Nanobody design against the PLEKHM2 PH domain

The target is the PH domain of human Pleckstrin homology domain-containing family M member 2 (PLEKHM2).

Target sequence: TITKEGMLHYKAGTSYLGKEHWKTCFVVLSNGILYQYPDRTDVIPLLSVNMGGEQCGGCRRANTTDRPHAFQVILSDRPCLELSAESEAEMAEWMQHLCQAVS

Starting nanobody, numbered sequentially along the chain: DVQLVESGGGLVQPGGSLRLSCAASGFTSSNDVMGWFRQAPGKEREFIGAILLLINATYYADSEQGRFTISRDNSKNTLYLQMNSLRPEDTAVYYCAKASGGFYIEDFLKYAKYWGQGTLVTVSS

Computed backbone of the complex, before any changes:
């Protein structure tokens, strides 16, 4: 059962002078598992995270990014997954569902 | 605690097939990623493919031409690499690896914490 899905941007890297590179992706939260795909039609994800598993430390808002409405999925022993929504409302909805899946 | 043991390597003629096995012992989480790498003499370790255990999704390096297939037997905690249409350039030591999930697959080498000792595959007439 899908809890939420939609297109987001993710931070793919940072360039020489500190400029962030953001790419589109399709994100699905289903049965507590977050899936990130390159595109809506892809069937093999770029990554998956069990939000209730030991590798996930929750989510939080990110305030100092090149893109607005940014938030992070906190991961143990590796960089956060950094995402950006198209609106504040969409970001809040994503964070609400992700935070609920952590518990 | 976690150990990976590869087997099934050997001498095979060009055009032949081999199936490699990677027996995993110790704790395995559904959030783990397992996969195969190889290293030919004088070359860097090359990613072949991986399986995301959480959803049983397989991923292969862009350079693979559909000759190799990754599968697993969850009941036996064993990962397989089926290699078909083997060529002399496939000669290498093949390694099984495991990492905790939550990373992009292109970074698997960076986050792989557990490695097997390798099994040698030689393709020669």
């Amino acid at each position: 059962t899908i809890t939420k899905e939609g297109m987001l941007h993710y931070k793919a890297g940072t360039s020489y002078l500190g400029k962030e590179h953001w790419k589109t992706c399709f994100v699905v939260l289903s049965n507590g598992i977050l899936y990130q795909y390159p595109d809506r039609t892809d069937v093999i994800p770029l990554l998956s995270v069990n939000m209730g598993g030991e590798q996930c430390g929750g989510c939080r808002r990110a305030n100092t990014t090149d893109r607005p409405h940014a938030f992070q999925v906190i991961l143990s022993d590796r960089p956060c997954l950094e995402l950006s929504a198209e609106s504040e409302a969409e970001m809040a909805e994503w964070m609400q569902h992700l935070c609920q899946a952590v518990s | 605690d976690v150990q990976l043991v590869e087997s099934g390597g050997g001498l095979v003629q060009p055009g032949g097939s081999l199936r490699l096995s990677c027996a995993a012992s110790g704790f395995t989480s559904s959030n783990d990623v397992m996969g195969w790498f190889r290293q030919a003499p004088g070359k860097e370790r090359e990613f072949i493919g991986a399986i995301l255990l959480l959803i049983n999704a397989t991923y292969y390096a862009d350079s693979e031409q559909g000759r190799f297939t990754i599968s697993r037997d969850n009941s036996k905690n064993t990962l397989y690499l089926q290699m078909n249409s083997l060529r002399p350039e496939d000669t290498a030591v093949y390694y099984c690896a495991k990492a905790s999930g939550g990373f992009y697959i292109e970074d698997f080498l960076k986050y792989a914490k557990y490695w097997g000792q390798g099994t040698l595959v030689t393709v020669s007439s």

Every structure and outcome here is computed, and none is confirmed by experiment.

Q: Binder Ser100 lies in CDR3, with unknown contacts because the starting design cannot be reliably placed on the target. If we introduce Ser100→Trp, should we expect the binder to improve?

A: Yes, a large improvement is expected, and this variant becomes the parent sequence for the next step. Trp100 rests against target Gln55, Leu75 and Arg78, and its backbone hydrogen-bonds to Arg78. The broad indole ring probably supplies an anchoring surface that serine lacks.

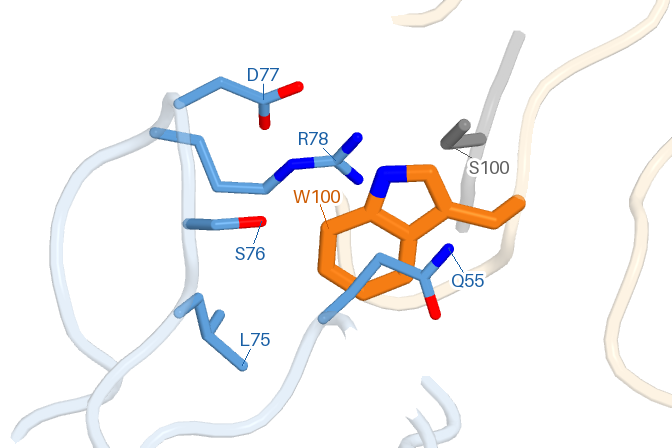
Ser100→Trp near target Gln55, Leu75 and Arg78, with the old side chain gray, the new one orange and target residues blue. Only one of the repeated predictions is pictured each time, with dashes for its possible hydrogen bonds; the discussion ignores those that don't recur across predictions.

Q: With binder Trp100 lying against target Gln55, Leu75 and Arg78, does Trp100→Asp improve predicted affinity?

A: No, predicted affinity drops sharply, so tryptophan stays. Asp100 keeps the backbone bond to target Arg78 but loses the packing, suggesting that this site rewards a large surface more than a negative charge.

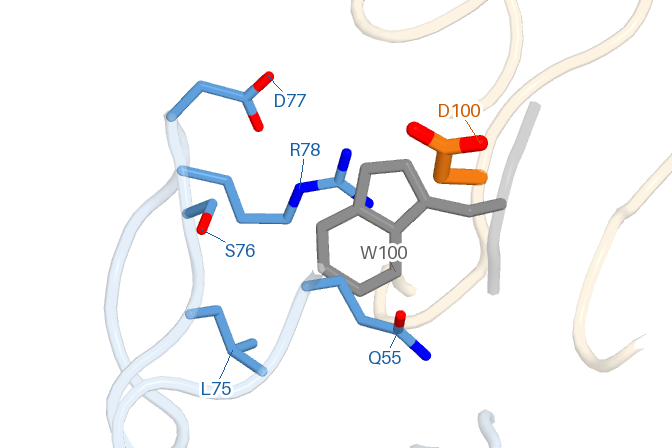
Trp100→Asp beside target Gln55, Leu75 and Arg78.

Q: Binder Tyr111, in CDR3, leans on target Arg78. Could Tyr111→Trp weaken the interaction?

A: Yes, it is predicted to weaken it greatly, and the change is dropped. Trp111 touches target Pro79 as well as Arg78, so the contacts alone do not explain the decline.

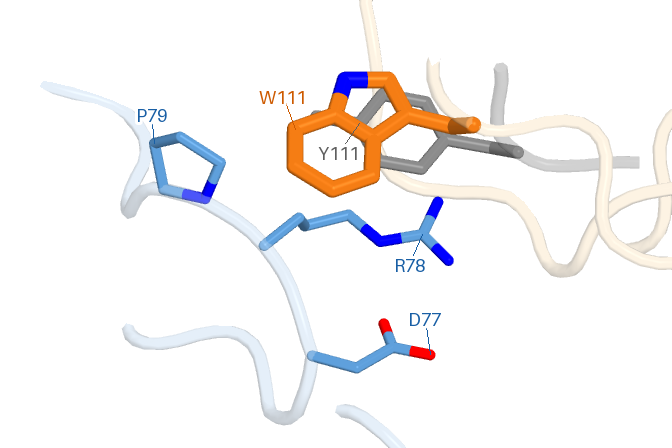
Tyr111→Trp beside target Asp77, Arg78 and Pro79.

Q: If we instead replace the ring that meets target Arg78 through Tyr111→Asn, should we expect improvement?

A: No, expect a large decline, so Tyr111 remains. The variant has no dependable placement on the target. A short polar amide may be a poor substitute for an aromatic face next to arginine.

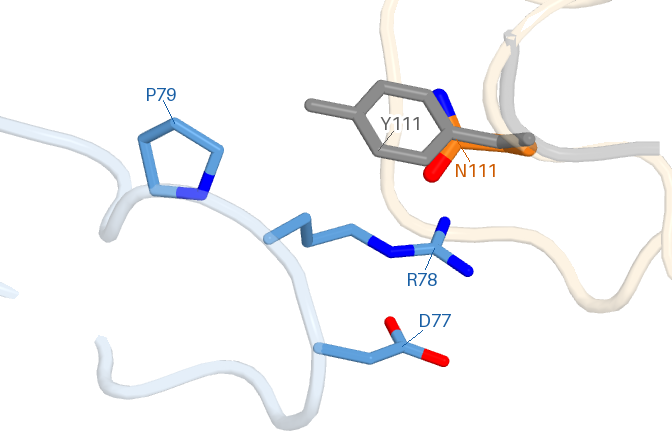
Tyr111→Asn overlaid on the parent's pose, with target Asp77, Arg78 and Pro79.

Q: Binder Phe103, in CDR3, only grazes target Leu46, Leu47 and Arg78. Can you tell me whether Phe103→Met improves predicted affinity?

A: Yes, predicted affinity improves, and Met103 joins the parent sequence. It brushes the same residues just as lightly, so the contacts offer no clear reason. Perhaps a flexible chain fits here more easily than a rigid ring.

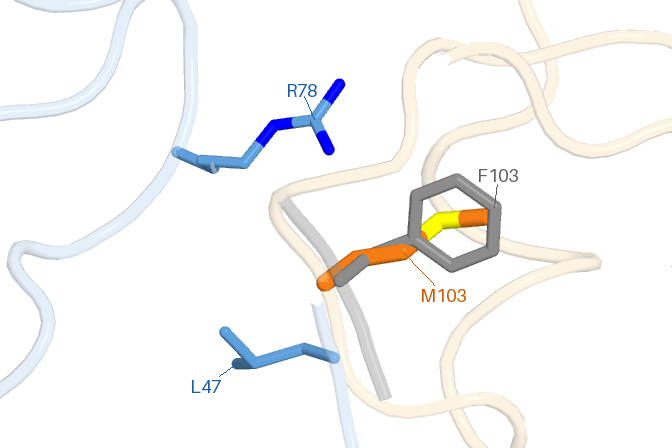
Phe103→Met beside target Leu47 and Arg78.

Q: Binder Tyr59, in CDR2, sits against target Ile44 and hydrogen-bonds to the backbone of target Pro45. Could Tyr59→Phe weaken the interaction?

A: Yes, weaker binding is predicted, and tyrosine is kept. Phe59 still meets target Ile44 but has no hydroxyl for the bond to Pro45. That loss apparently outweighs a new hydrogen bond from binder Asn31 to the backbone of target Asn50.

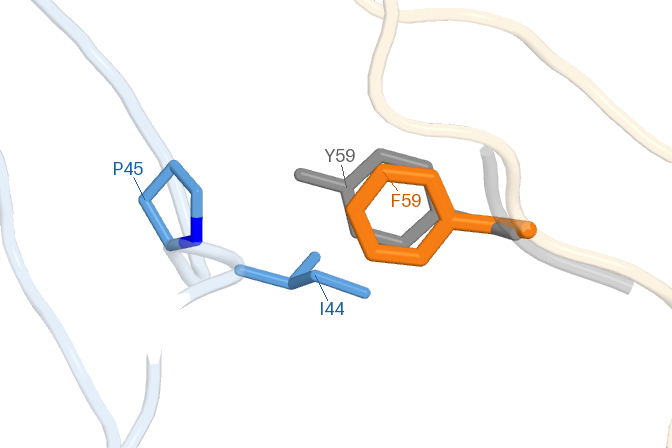
Tyr59→Phe beside target Ile44 and Pro45.

Q: Binder Tyr104, in CDR3, nestles among target Tyr10, Gln36, Leu46 and Leu47, with a hydrogen bond to Gln36. If we introduce Tyr104→Trp, should we expect a better binder?

A: No, expect a steep decline, which leaves Tyr104 in place. No convincing complex emerges. Tryptophan is probably too bulky for this niche, and it lacks tyrosine's hydroxyl.

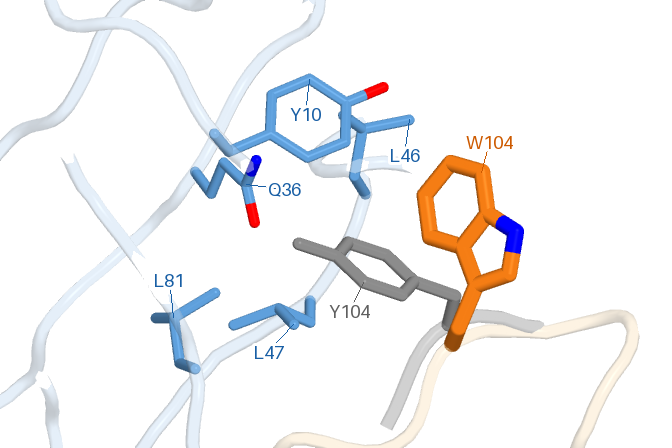
Tyr104→Trp overlaid on the parent's pose, with target Tyr10, Gln36, Leu46 and Leu47.

Q: Binder Leu52, in CDR2, makes only glancing contact with target Pro45 and Ser48. Does Leu52→Asp raise predicted affinity?

A: Yes, predicted affinity rises, and Asp52 enters the parent sequence. It hydrogen-bonds to target Ser48, while binder Asn31 and Gly102 give up their bonds to that residue. Target Asn50 gains a hydrogen bond from binder Ser30, another to its backbone from binder Asn31, and packing from binder Leu54. A carboxylate plausibly suits the serine better than leucine does, though the surrounding rearrangement may also contribute.

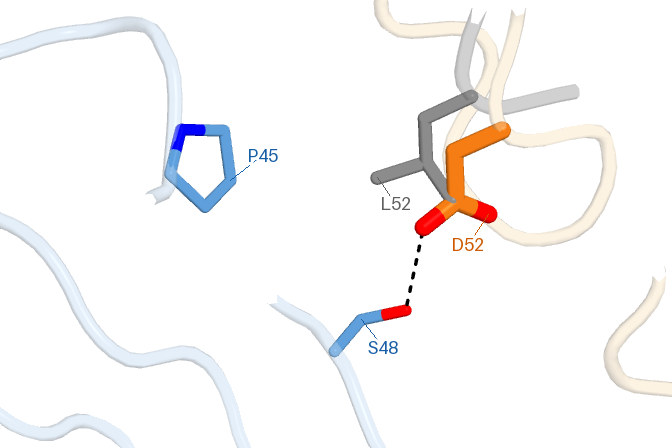
Leu52→Asp beside target Pro45 and Ser48.

Q: Binder Met103 lightly brushes target Leu46, Leu47 and Arg78. Could Met103→Trp weaken the interaction?

A: Yes, much weaker binding is expected, so methionine stays. Trp103 presses against target Arg78 and Pro79, but binder Trp100 loses its contacts with target Leu75 and Ser76, both present in the parent sequence. The new ring seems to gain its footing at the expense of a more valuable one.

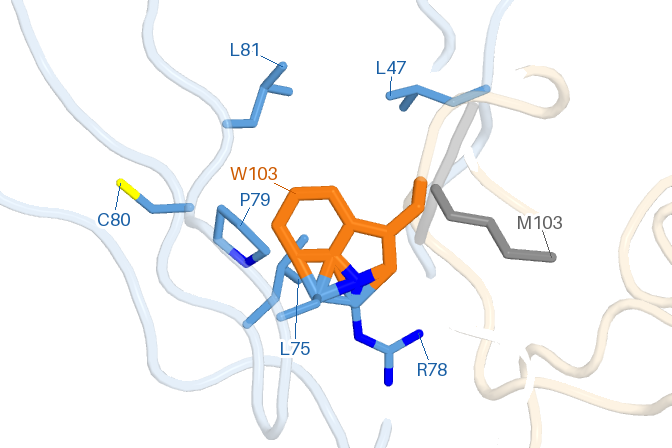
Met103→Trp among target Leu47, Leu75, Arg78 and Pro79.

Q: Binder Leu54, in CDR2, rests on target Ile33 and Asn50. If we introduce Leu54→Arg, should we expect improvement?

A: No, expect a large decline, and the parent sequence keeps leucine. The variant cannot be placed with confidence. A long, charged side chain is probably ill suited to the nonpolar surface of target Ile33.

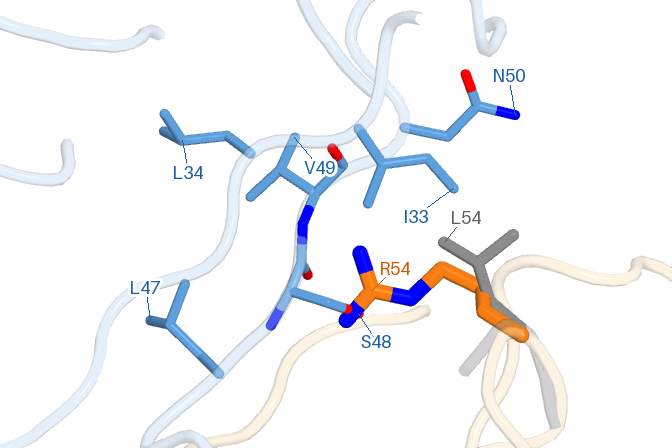
Leu54→Arg overlaid on the parent's pose, with target Ile33, Ser48 and Asn50.

Q: Binder Gly102, in CDR3, hydrogen-bonds through its backbone to target Arg78. Can you tell me whether Gly102→Glu improves predicted affinity?

A: No, predicted affinity falls steeply, and glycine stays. No reliable binding arrangement appears. Although glutamate can pair with arginine, the loop may have no room for a side chain here.

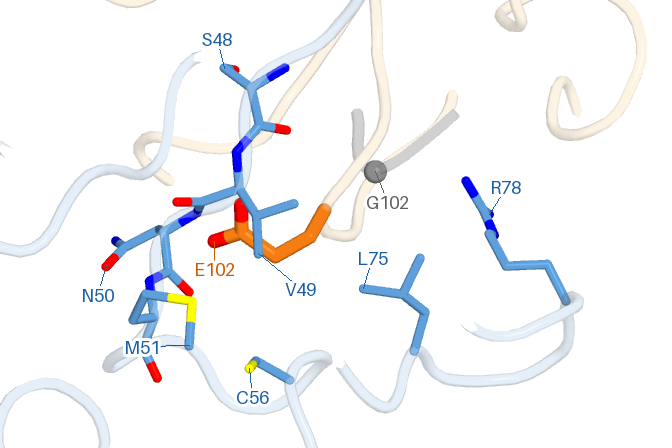
Gly102→Glu overlaid on the parent's pose, with target Ser48, Val49, Leu75 and Arg78.

Q: Binder Ile55, in CDR2, fits against target Tyr35, Pro45 and Ser48. Could Ile55→Asn weaken the interaction?

A: Yes, a severe weakening is predicted, so the change is set aside. The binder's position becomes uncertain. Asparagine is similar in size, but likely matches neither the shape nor the nonpolar character that suits the target's tyrosine and proline rings.

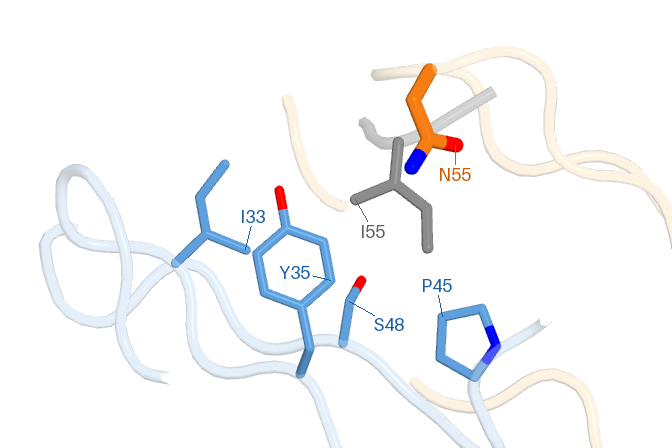
Ile55→Asn overlaid on the parent's pose, with target Tyr35, Pro45 and Ser48.

Q: Binder Gly102 offers only its backbone to target Arg78. If we introduce Gly102→Asp, should we expect the binder to improve?

A: No, expect a large decline, and Gly102 is retained. As with glutamate, there is no trustworthy complex. The loop may need glycine's small size or backbone freedom, although two acidic replacements cannot separate those needs from an effect of charge.

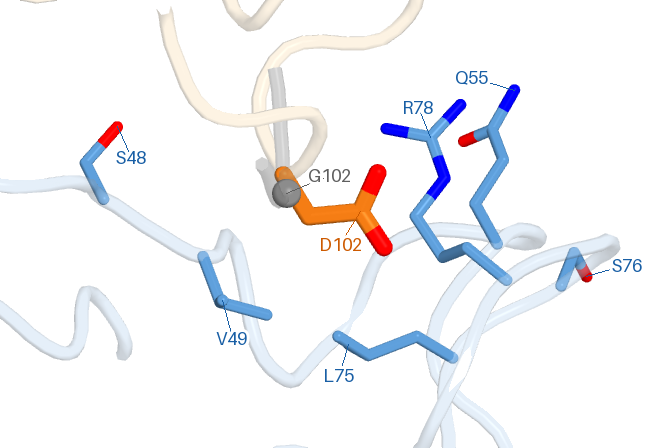
Gly102→Asp overlaid on the parent's pose, with target Ser48, Gln55, Leu75 and Arg78.

Q: Binder Ile55 touches target Tyr35, Pro45 and Ser48. Does Ile55→Phe improve predicted affinity?

A: No, predicted affinity drops greatly, so isoleucine remains. This variant also lacks a well-defined position on the target. Being hydrophobic appears insufficient, and the flat, larger ring may crowd the site.

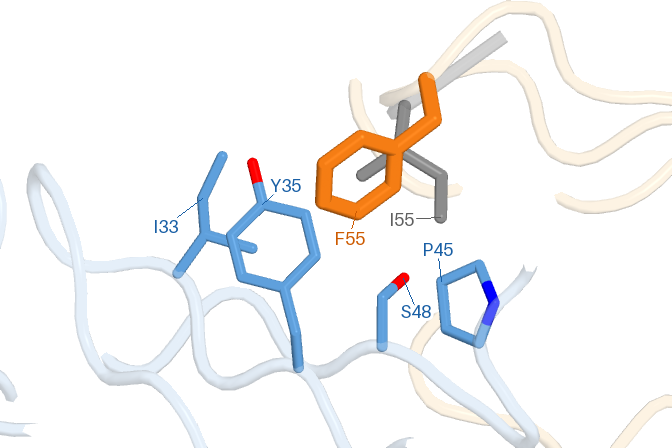
Ile55→Phe overlaid on the parent's pose, with target Tyr35, Pro45 and Ser48.

Q: Binder Asp52 hydrogen-bonds to target Ser48. Could Asp52→Asn weaken the interaction?

A: Yes, it is expected to weaken it greatly, and aspartate is kept. The complex can no longer be modelled with confidence. Asparagine has nearly the same shape and can also hydrogen-bond, so this step, together with the comparison against leucine, suggests that the charged carboxylate itself matters.

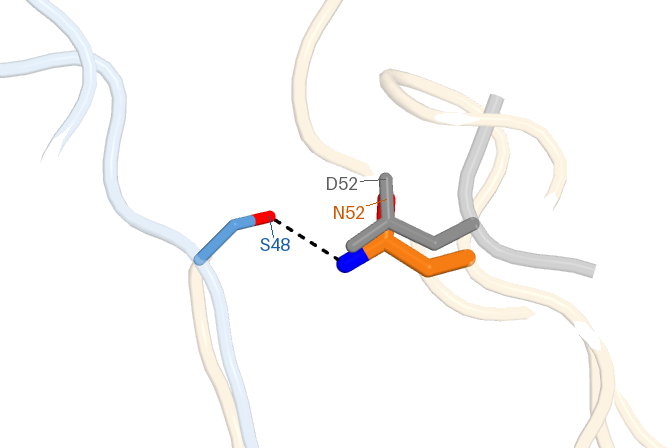
Asp52→Asn beside target Ser48.

Q: Binder Met103 skims target Leu46, Leu47 and Arg78. If we introduce Met103→Glu, should we expect improvement?

A: No, expect a sharp decline, leaving the parent sequence as it is. Glu103 lies against target Arg78, and binder Tyr104 gains contact with target Leu81, but binder Trp100 again loses target Leu75 and Ser76. That loss, shared with Met103→Trp, suggests that position 103 matters partly through how it lets Trp100 sit.

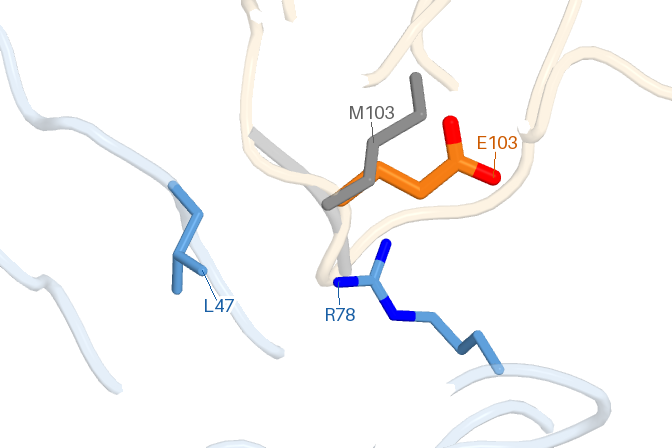
Met103→Glu beside target Leu47 and Arg78.

Q: Binder Ile55 is seated on target Tyr35, Pro45 and Ser48. Can you tell me whether Ile55→Leu improves predicted affinity?

A: No, predicted affinity falls a long way, and Ile55 stays. Leu55 reaches the same target residues, yet neighboring binder Leu54 loses contact with target Asn50. Moving the side chain's branch point may shift the loop, and all the replacements here are consistent with a need for isoleucine's particular shape.

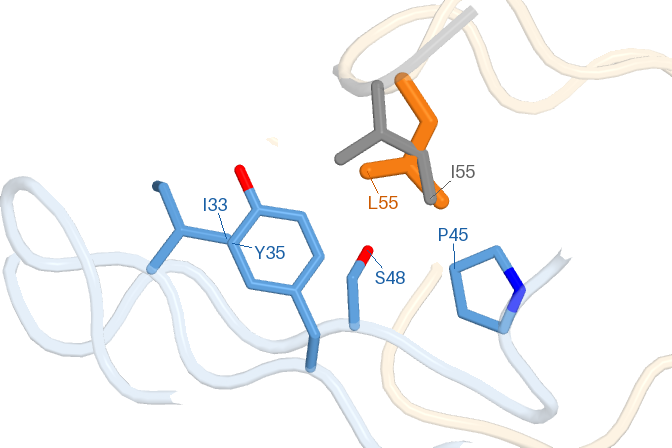
Ile55→Leu among target Ile33, Tyr35, Pro45 and Ser48.

Q: Binder Tyr111 lies against target Arg78. Could Tyr111→Ala weaken the interaction?

A: Yes, weaker binding is predicted, so tyrosine stays. Ala111 makes no consistent target contact. The backbone bond to target Arg78 passes from binder Gly102 to Gly101, and Gly102 bonds backbone to backbone with target Ser48. Tyrosine seems the best fit of those tried, while this adjustment may explain why alanine costs less than tryptophan or asparagine, though those steps use an earlier parent sequence.

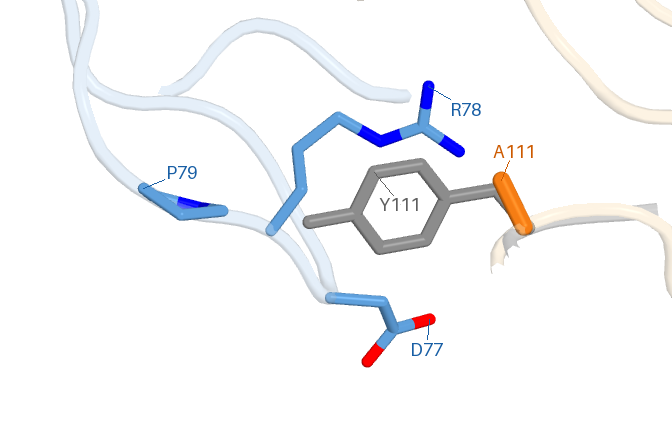
Tyr111→Ala beside target Asp77, Arg78 and Pro79.

The best design overall carries Ser100→Trp, Phe103→Met and Leu52→Asp. It is predicted to bind far better than the starting nanobody, and its interface is modelled with confidence.

Final sequence: DVQLVESGGGLVQPGGSLRLSCAASGFTSSNDVMGWFRQAPGKEREFIGAIDLLINATYYADSEQGRFTISRDNSKNTLYLQMNSLRPEDTAVYYCAKAWGGMYIEDFLKYAKYWGQGTLVTVSS

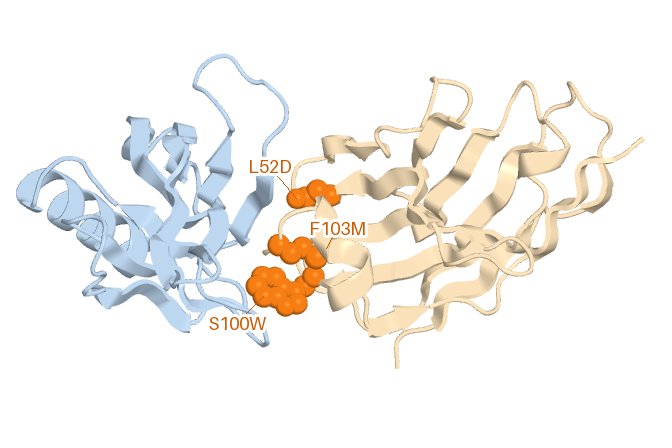
The whole final complex, with the target pale blue, the binder pale orange and the side chains that differ from the start as orange spheres.

The predictions favor aromatic anchors in the binder's CDR3: Trp100 across target Gln55, Leu75, Ser76 and Arg78; Tyr104 among target Tyr10, Leu46 and Leu47 with a hydrogen bond to Gln36; and Tyr111 against target Arg78. Between them, the loop does best with glycine at 102 and a flexible, lightly touching methionine at 103.

In CDR2, they favor Asp52 bonded to target Ser48, nonpolar Leu54 on target Ile33 and Asn50, beta-branched Ile55 against target Tyr35, Pro45 and Ser48, and Tyr59 with its hydroxyl reaching the backbone of target Pro45. Binder Ser30 and Asn31, in CDR1, add hydrogen bonds to target Asn50.

The predictions argue against acidic residues at binder positions 100, 102 and 103, despite the nearby target arginine, and against tryptophan at 103, 104 and 111 or arginine at 54. They also disfavor trimming the ring from position 111, and even the conservative changes Asp52→Asn, Ile55→Leu and Tyr59→Phe.